The target was a PASTA domain-containing protein from Actinomycetota, possibly just one domain of it.

Target sequence: MANTRVHRLISDGPPIRTWVMPDLGGLGRQRAESWVEDSGFRVTVRQVRITGRPAGTVVGQLPLAGYPIRSNDIVELTVAR

Starting antibody Fv, with the heavy chain (HC) and light chain (LC) each numbered sequentially: VH: EVQLEQSGAELMKPGASVKISCKATGYTSSSNYIEWIKQRPGHSLEWIGEIDMGDGWTYYNEKVKGKVTFTADASSNTAYMQLSSLTSEDSAVYYCARDQKGGYYWGQGTTLTVSS VL: DIELTQSPATLSVTPGDSVSLSCRASQSVSSFLHWYQQKSHESPRLLIKYSSELVSGIPSRFSGSGSGTDFTLSINSVETEDFGVYFCQQVLNNPLTFGGGTKLDIK

This is the structural model for those sequences.
């Protein structure tokens, strides 16, 4: 399931936000996009035809779940058509 | 921020069709969805579905299959919901809403009354 | 569809009291739960996103907690402007669903 975690690194330079990328699989495309935007990232969506998957659901993501994501990263969602 | 302005109240006869509009003004995010929600008197809120105003993608609650059609006019930044074959069960306040960074913005509501 | 059960149905309090409103989901929604306030003849107003994230412009006396199936909206020191109906909404799975609401009344 998706988790939102925000923490502030203490440094002499600008604050750096680091998140752990949640698993967005199975979410509706709007819900996943909203989460990404609410978390402060940009999002792109590509659609694929996949038999046996409900249209409009997330079937892939970059970064993968469990990987770090930082300011200015773009989340790519793959959504079943 | 974003404001959603809905068309005015409608008084309709059973069997007719009606189209409710929702115009978005103000700041918009990269997410371009309009959601629709029904609230009957004495009932909770019921999510009808959504439209992506950018590419026309839609999702409909199965409970409204065949009753509701969403469209959008990107040039006027306006979403529409058409209800067909009206019955008294369609009498409600209908809201449009937009999930946008920092908030979740609702229109003022459109009251639909279907009376025989 | 994911059912949301809110309790109590009505809660009568005096201004200055602190209260907690419950929302229970029929299956896990992780943190994908929002809270709204609706006053008579008005559209709903979003208070809390993602279980605990206070929306900009909402008074800090409101807070949210919970994950999975059990969620709580708390109001510390209720003010007269807080009376109305409170709804939870799950935003994990389509179709999105709302709880039946808790009416917060003045005692």
């Amino acid at each position: 399931m998706a988790n939102t975690r925000v923490h502030r690194l203490i440094s002499d330079g600008p604050p750096i936000r680091t998140w752990v990328m949640p698993d967005l699989g199975g979410l509706g495309r709007q819900r996943a996009e909203s989460w990404v935007e609410d978390s402060g990232f940009r999002v792109t969506v590509r659609q694929v035809r996949i038999t046996g998957r409900p249209a409009g659901t997330v079937v892939g993501q970059l970064p993968l779940a469990g990987y770090p994501i930082r300011s200015n990263d773009i989340v790519e969602l793959t959504v079943a058509r | 921020e974003v404001q959603l302005e809905q068309s005015g109240a409608e008084l309709m006869k059973p069997g007719a069709s009606v189209k409710i509009s929702c115009k978005a003004t103000g700041y918009t995010s990269s997410s371009n969805y309009i959601e629709w929600i029904k609230q009957r008197p004495g009932h909770s809120l019921e999510w009808i579905g959504e439209i992506d105003m950018g590419d026309g993608w839609t999702y409909y609650n199965e409970k409204v299959k065949g009753k509701v059609t969403f469209t959008a006019d990107a040039s006027s930044n306006t979403a529409y919901m058409q209800l067909s074959s009206l019955t008294s069960e369609d009498s409600a306040v209908y809201y449009c809403a937009r999930d946008q960074k920092g908030g979740y913005y609702w229109g003022q509501g459109t009251t639909l009354t279907v009376s025989s | 569809d994911i059912e949301l059960t809110q309790s109590p149905a009505t809660l009568s309090v005096t201004p200055g009291d602190s209260v907690s409103l419950s929302c229970r989901a029929s299956q896990s929604v992780s943190s994908f739960l929002h809270w709204y306030q609706q006053k008579s003849h008005e559209s709903p107003r979003l208070l809390i996103k993602y279980s605990s994230e206070l929306v900009s412009g909402i008074p800090s006396r409101f807070s949210g907690s919970g994950s999975g199936t059990d969620f709580t909206l708390s109001i510390n020191s209720v003010e007269t402007e807080d009376f109305g109906v409170y709804f939870c909404q799950q935003v994990l799975n389509n179709p999105l669903t709302f709880g039946g609401g808790t009416k917060l009344d003045i005692k």

Nothing was measured in the lab, so every structure and every effect described here is a computer prediction.

## Trial 1: LC L92R

In the LC L92R variant, the binder's predicted hold on the target was much stronger than in the starting design. Leu92, in CDR-L3, had packed against target Leu27. Arginine kept that packing and added a hydrogen bond to the backbone of target Gly25. Its long aliphatic stem can stand in for a leucine while its tip reaches a polar partner, which probably suited this loop.

Three HC contacts also appeared and may have contributed: Ser29 hydrogen-bonded to target Glu37, Asp99 formed a salt bridge with target Arg31, and the Gly102 backbone hydrogen-bonded to target Asp38. This variant became the reference.

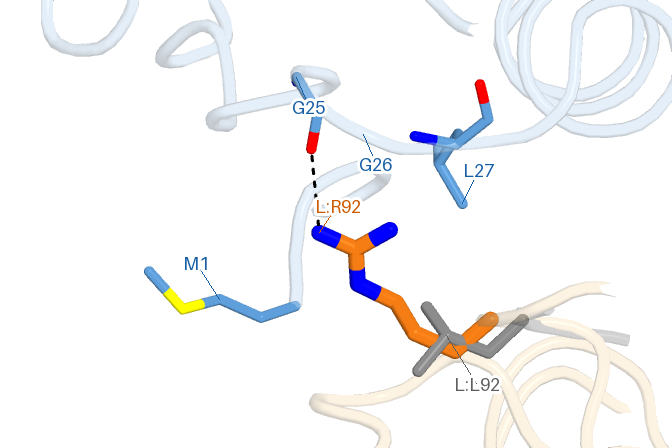
LC L92R near target Gly25, Gly26 and Leu27, with the old side chain in gray, the new one in orange and target residues in blue. The close-ups each come from a single predicted structure, whose polar contacts are dashed; the description keeps to bonds found in a majority of the models.

## Trial 2: HC K101P

With HC K101P, the binder was expected to bind worse than the reference. Lys101, in CDR-H3, had only grazed target Asp38, whereas proline packed against target Glu37. LC Tyr50 and Glu53 also picked up target Arg5, so the contacts alone did not explain the drop. Proline may have constrained the loop awkwardly, or the positive charge may have been useful beside two acidic residues. The mutation was dropped.

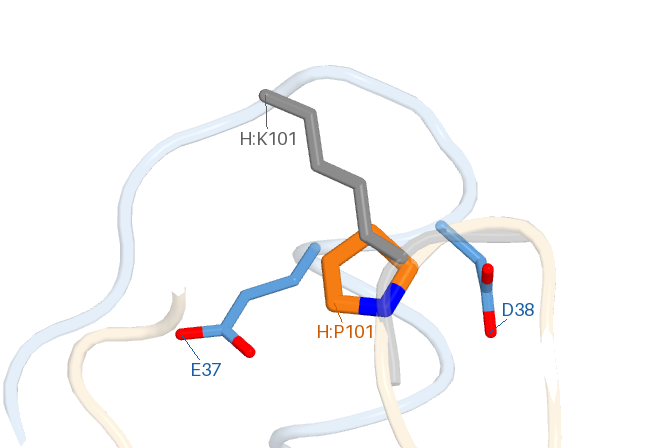
HC K101P beside target Glu37 and Asp38.

## Trial 3: HC S30K

For the HC S30K variant, modelled binding stayed about the same. Ser30, in CDR-H1, had hydrogen-bonded to target Glu37. Lysine packed against target Ser34 and Glu37, hydrogen-bonded to the former and made a salt bridge with target Asp38. The HC Ser31 backbone also bonded to target Glu37.

However, the three HC contacts gained in trial 1 all disappeared, so the gains and losses may have cancelled. The reference was unchanged.

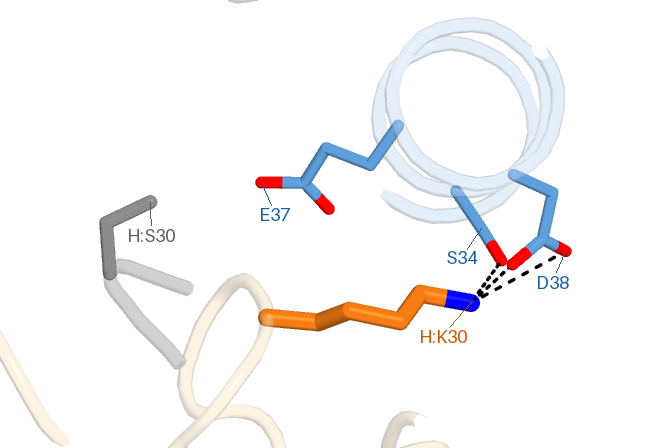
HC S30K with target Ser34, Glu37 and Asp38, the old binder overlaid on the new pose.

## Trial 4: LC S31D

When the binder carried LC S31D, its predicted affinity held roughly steady. Ser31, in CDR-L1, had just brushed target Met1, and aspartate found no lasting partner. The bond from HC Ser29 to target Glu37 was lost at no evident cost. A charge at the rim with nothing to pair with apparently made little difference, and it was not kept.

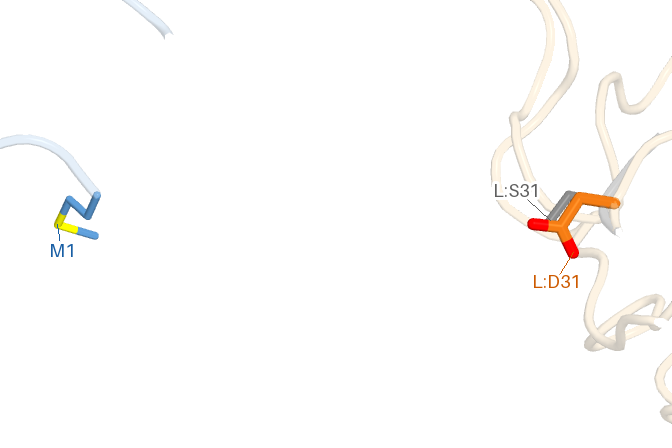
LC S31D near target Met1.

## Trial 5: HC E35V

In the HC E35V variant, the computed hold on the target was much weaker. Glu35, in CDR-H1, had made a salt bridge with target Arg31 and a hydrogen bond to target Gln30. Valine, short and nonpolar, could do neither and only skimmed Gln30.

HC Asp99 gained a bond to target Gln30 but lost its own bridge to Arg31, while HC Ser29 and Ser30 both let go of target Glu37. The likely problem was that the target's arginine had lost two acidic partners at once. Glu35 stayed.

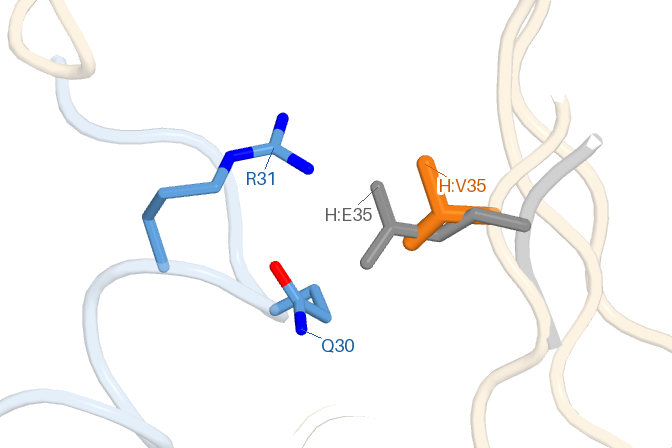
HC E35V with target Gln30 and Arg31.

## Trial 6: HC W57F

With HC W57F, the binder was predicted to bind about equally well. Trp57, in CDR-H2, had rested against target Arg29 and Gly56, and phenylalanine rested against target Ala55 and Gly56 instead. A smaller aromatic ring seemed sufficient for this patch.

HC Tyr33 lost its hydrogen bonds to target Arg29 and Glu33, and HC Ser29 its bond to target Glu37, suggesting that these mattered little. The reference kept tryptophan.

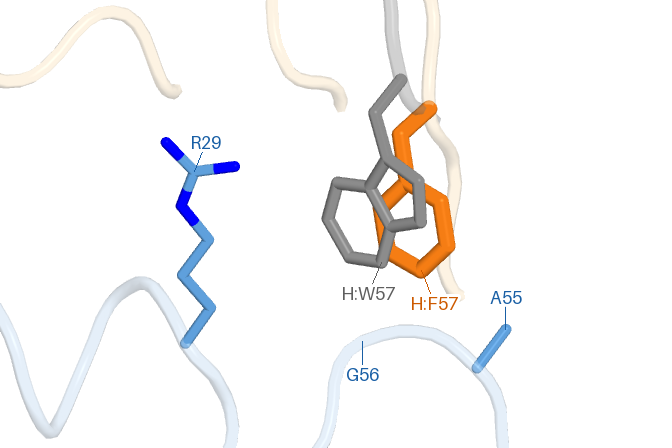
HC W57F against target Arg29, Ala55 and Gly56.

## Trial 7: HC Y104M

For the HC Y104M variant, computed binding was essentially unchanged. Tyr104, in CDR-H3, had hydrogen-bonded to target Arg31, while methionine made no persistent contact. The HC Asp99 bridge to that arginine and the HC Ser29 bond to target Glu37 also went, and HC Lys101 settled against Glu37.

Evidently not every partner of target Arg31 was equally important, perhaps because HC Glu35 and Glu50 still balanced its charge. The mutation was not adopted.

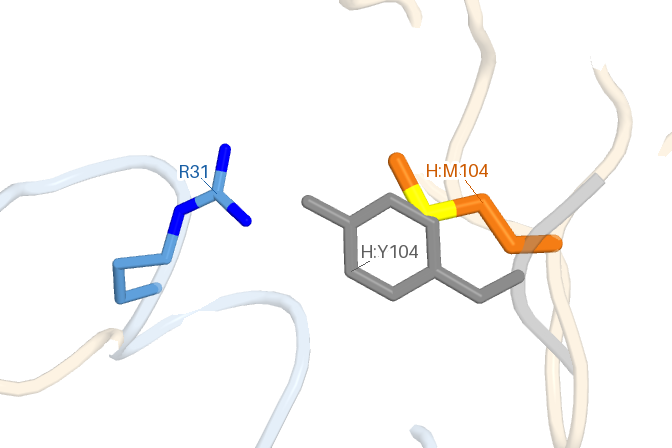
HC Y104M near target Arg31.

## Trial 8: HC Y33E

When the binder carried HC Y33E, its predicted affinity fell sharply. Tyr33, in CDR-H1, had packed against target Gln30 and Glu33 and hydrogen-bonded to target Arg29 and Glu33. Glutamate retained only the Gln30 packing. HC Lys101 gained packing on target Glu37, but HC Trp57 lost target Arg29, HC Tyr104 lost its bond to target Arg31, and LC Lys49 stopped packing on target Asp38.

Since the tyrosine's hydrogen bonds had been dispensable in trial 6, the likelier causes were losing the ring and placing a negative charge near target Glu33. Tyr33 was retained.

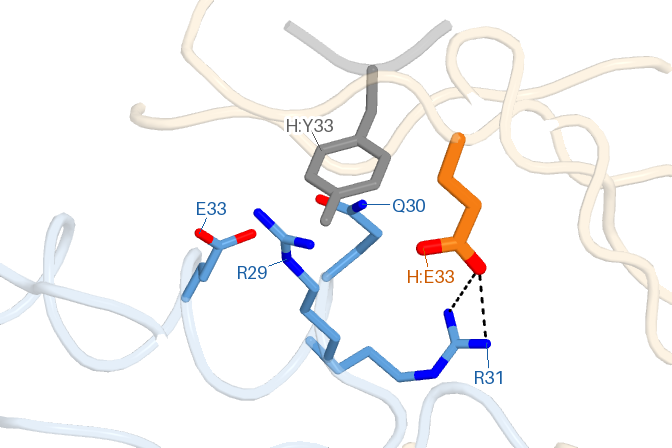
HC Y33E among target Arg29, Gln30, Arg31 and Glu33.

## Trial 9: HC D52Q, LC S31E and LC F32D

In the variant combining HC D52Q, LC S31E and LC F32D, the modelled hold was weaker. In CDR-H2, Asp52 had formed a salt bridge with target Arg29, which glutamine merely grazed. In CDR-L1, position 31 traded a faint contact with target Met1 for one with target Asn3. Phe32 had packed against target Leu27 and Trp35, whereas aspartate formed a salt bridge with target Arg31.

The pose shifted. Among other changes, HC Glu50 exchanged its bridge to target Arg31 for a hydrogen bond to target Gln30, and HC Gly102 lost its bond to target Asp38. Taking a ring off a hydrophobic patch was a plausible cost, but the three mutations could not be judged separately. None was kept.

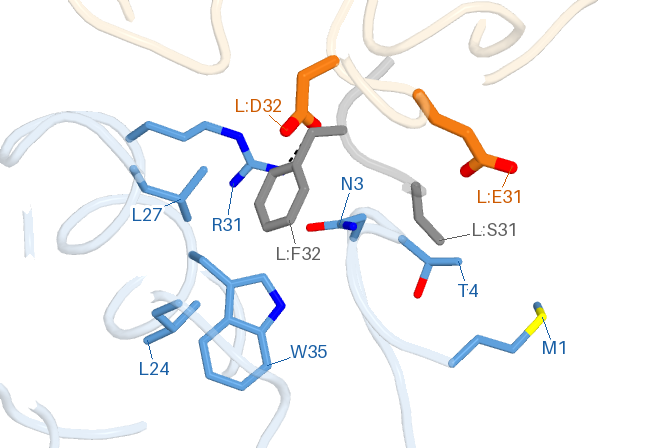
LC F32D and LC S31E, with target residues including Asn3, Leu27, Arg31 and Trp35.

## Trial 10: HC S29A

With HC S29A, the binder was expected to bind about as well as the reference. Alanine removed the CDR-H1 serine's hydrogen bond to target Glu37 and made no stable contact of its own. This was direct evidence that the bond added little, perhaps because water could satisfy the glutamate just as well. The reference stood.

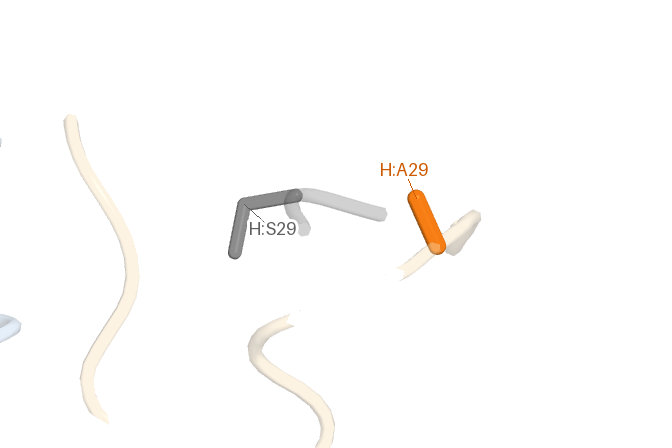
HC S29A, with the old binder overlaid on the new pose and no target residue close enough to show.

## Trial 11: HC S30K, LC E53M and LC V91I

For the variant with HC S30K, LC E53M and LC V91I, predicted binding improved. HC Lys30 only brushed target Glu37, to which the serine had hydrogen-bonded. In CDR-L2, Glu53 had lacked a steady partner, and methionine lightly touched target Asp38. In CDR-L3, Val91 had been in faint contact with target Leu27 and Arg31, while the larger isoleucine packed against Arg31.

LC Tyr50 gained a hydrogen bond to the backbone of target Ser34, and LC Asn94 gained one to target Arg31. HC Tyr33 lost its contacts with target Glu33, and HC Ser29 its bond to target Glu37.

S30K had been neutral alone, which pointed toward the LC pair, through snugger packing or one less negative charge near target Asp38. Neither LC mutation was tested separately, however. All three entered the new reference.

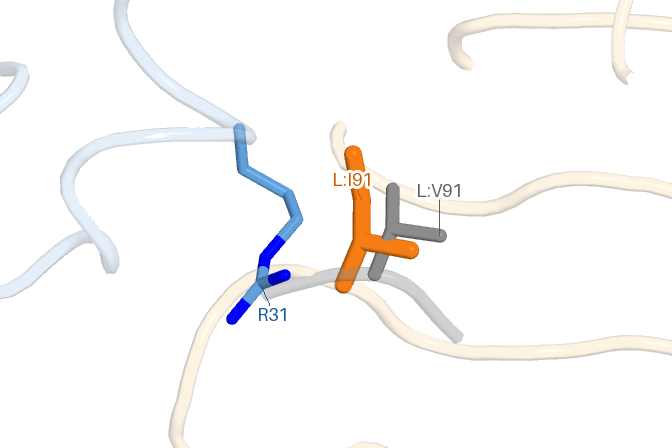
LC V91I beside target Arg31.

## Trial 12: HC D55E

When the binder carried HC D55E, its computed affinity rose. In the reference, Asp55 of CDR-H2 had made only glancing contact with target Arg29 and Gln47. Glutamate hydrogen-bonded to Gln47, presumably because its extra methylene gave the same charged group more reach.

HC Trp57 also packed against target Gln47, HC Ser31 bonded to target Gln30, and HC Glu35 swapped its bond to Gln30 for a restored salt bridge with target Arg31. The benefit may therefore have been spread over several contacts. This became the reference.

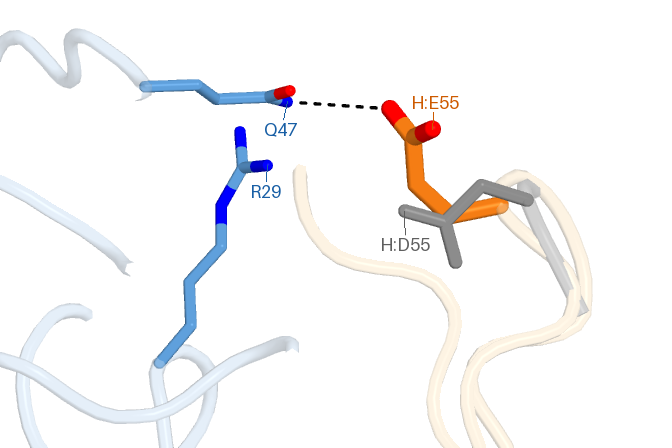
HC D55E with target Arg29 and Gln47, the old binder overlaid on the new pose.

## Trial 13: HC S29N

In the HC S29N variant, the predicted hold was about the same. Ser29 by now only skimmed target Gln30, and asparagine skimmed target Glu37 instead. Neither polar side chain engaged firmly, and the mutation was set aside.

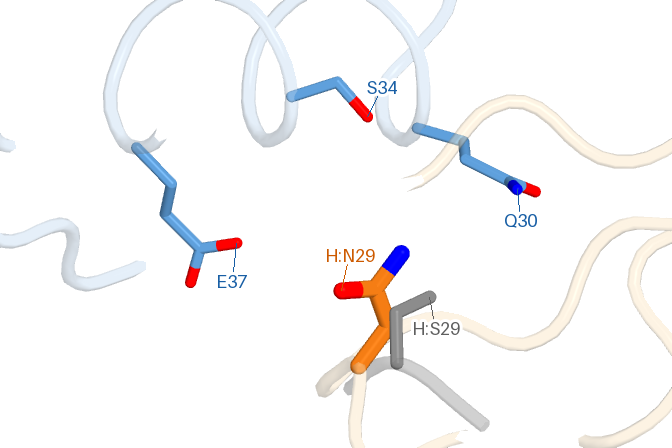
HC S29N near target Gln30, Ser34 and Glu37.

## Trial 14: HC S29F

With HC S29F, the binder was modelled to bind about equally well. Phenylalanine gave up the serine's faint contact with target Gln30 and found nothing to pack against, while HC Ser31 lost its bond to Gln30. Small, polar and aromatic replacements had all been tolerated, suggesting that position 29 lay outside the working interface. Serine stayed.

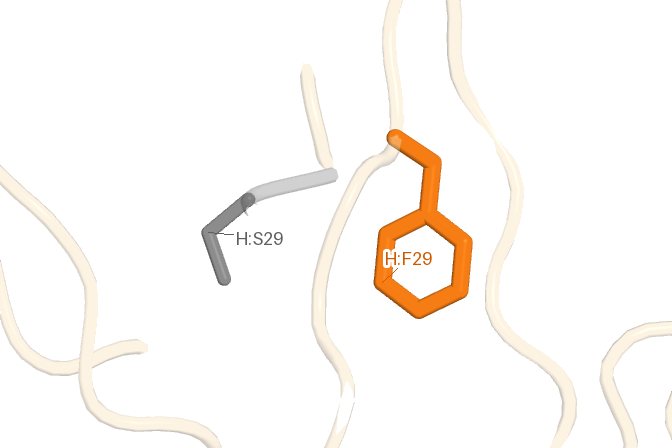
HC S29F, with the old binder overlaid on the new pose and no target residue within drawing range.

## Trial 15: LC N94S

For the LC N94S variant, predicted binding remained much as it was. Asn94, in CDR-L3, had hydrogen-bonded to target Arg31, and serine did the same. Both offer an oxygen to the arginine, which probably made them interchangeable. The reference was unchanged.

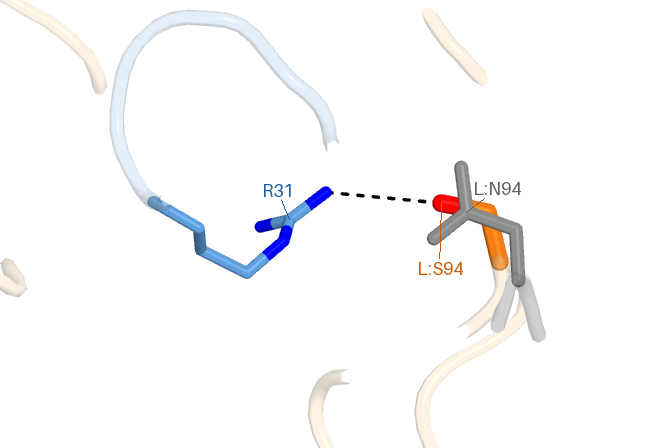
LC N94S beside target Arg31.

## Trial 16: HC E50L

When the binder carried HC E50L, its expected affinity dropped steeply. Glu50, in CDR-H2, had formed a salt bridge with target Arg31, and leucine made no lasting contact. LC Asn94 also lost its bond to that arginine, and HC Trp57 came away from target Arg81. As with E35V, a nonpolar replacement probably left the charge of Arg31 poorly compensated. Glu50 stayed.

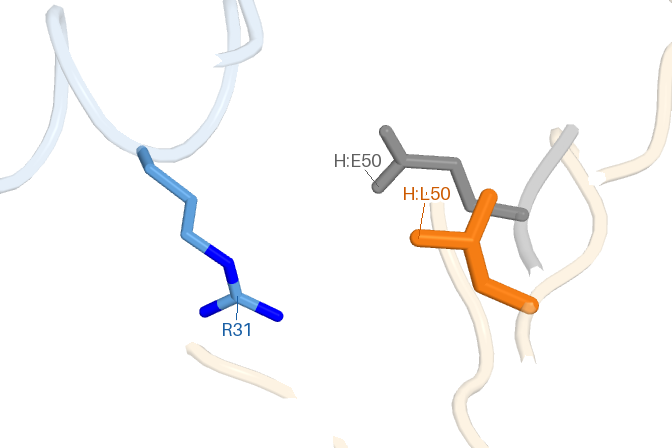
HC E50L near target Arg31.

## The final design and what the target wants

The best design was the trial 12 variant, carrying HC S30K and D55E and LC E53M, V91I and L92R. Its interface was modelled with confidence, and it was predicted to bind far better than the starting design.

Final sequence: VH: EVQLEQSGAELMKPGASVKISCKATGYTSKSNYIEWIKQRPGHSLEWIGEIDMGEGWTYYNEKVKGKVTFTADASSNTAYMQLSSLTSEDSAVYYCARDQKGGYYWGQGTTLTVSS VL: DIELTQSPATLSVTPGDSVSLSCRASQSVSSFLHWYQQKSHESPRLLIKYSSMLVSGIPSRFSGSGSGTDFTLSINSVETEDFGVYFCQQIRNNPLTFGGGTKLDIK

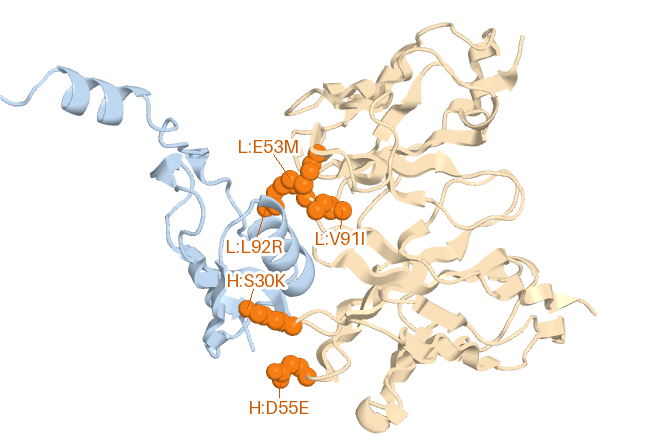
The final complex, with the target in pale blue, the binder in pale orange and side chains that differ from the start as orange spheres.

Above all, the predictions favored a pocket for target Arg31: acids at HC 35 and 50, hydrophobic packing from LC Ile91 and Leu96, and a small hydrogen-bond acceptor at LC 94. Around it, they favored a long side chain with a hydrogen-bonding tip at LC 92 for target Leu27 and Gly25, and glutamate at HC 55 to reach target Gln47.

Aromatic rings covered much of the rest, with HC Tyr33 on target Gln30, tryptophan or phenylalanine at HC 57 by target Gly56, and LC Phe32 on target Leu27 and Trp35. Target Asp38 was met by LC Lys49 and Tyr50, though neither was varied.

The predictions disfavored nonpolar replacements for either pocket glutamate, glutamate at HC 33 and proline at HC 101. Aspartate at LC 32 was suspect, but was tested only in combination. Changes at HC 29 made little difference, and an added salt bridge brought no predicted benefit when it came at the expense of existing contacts.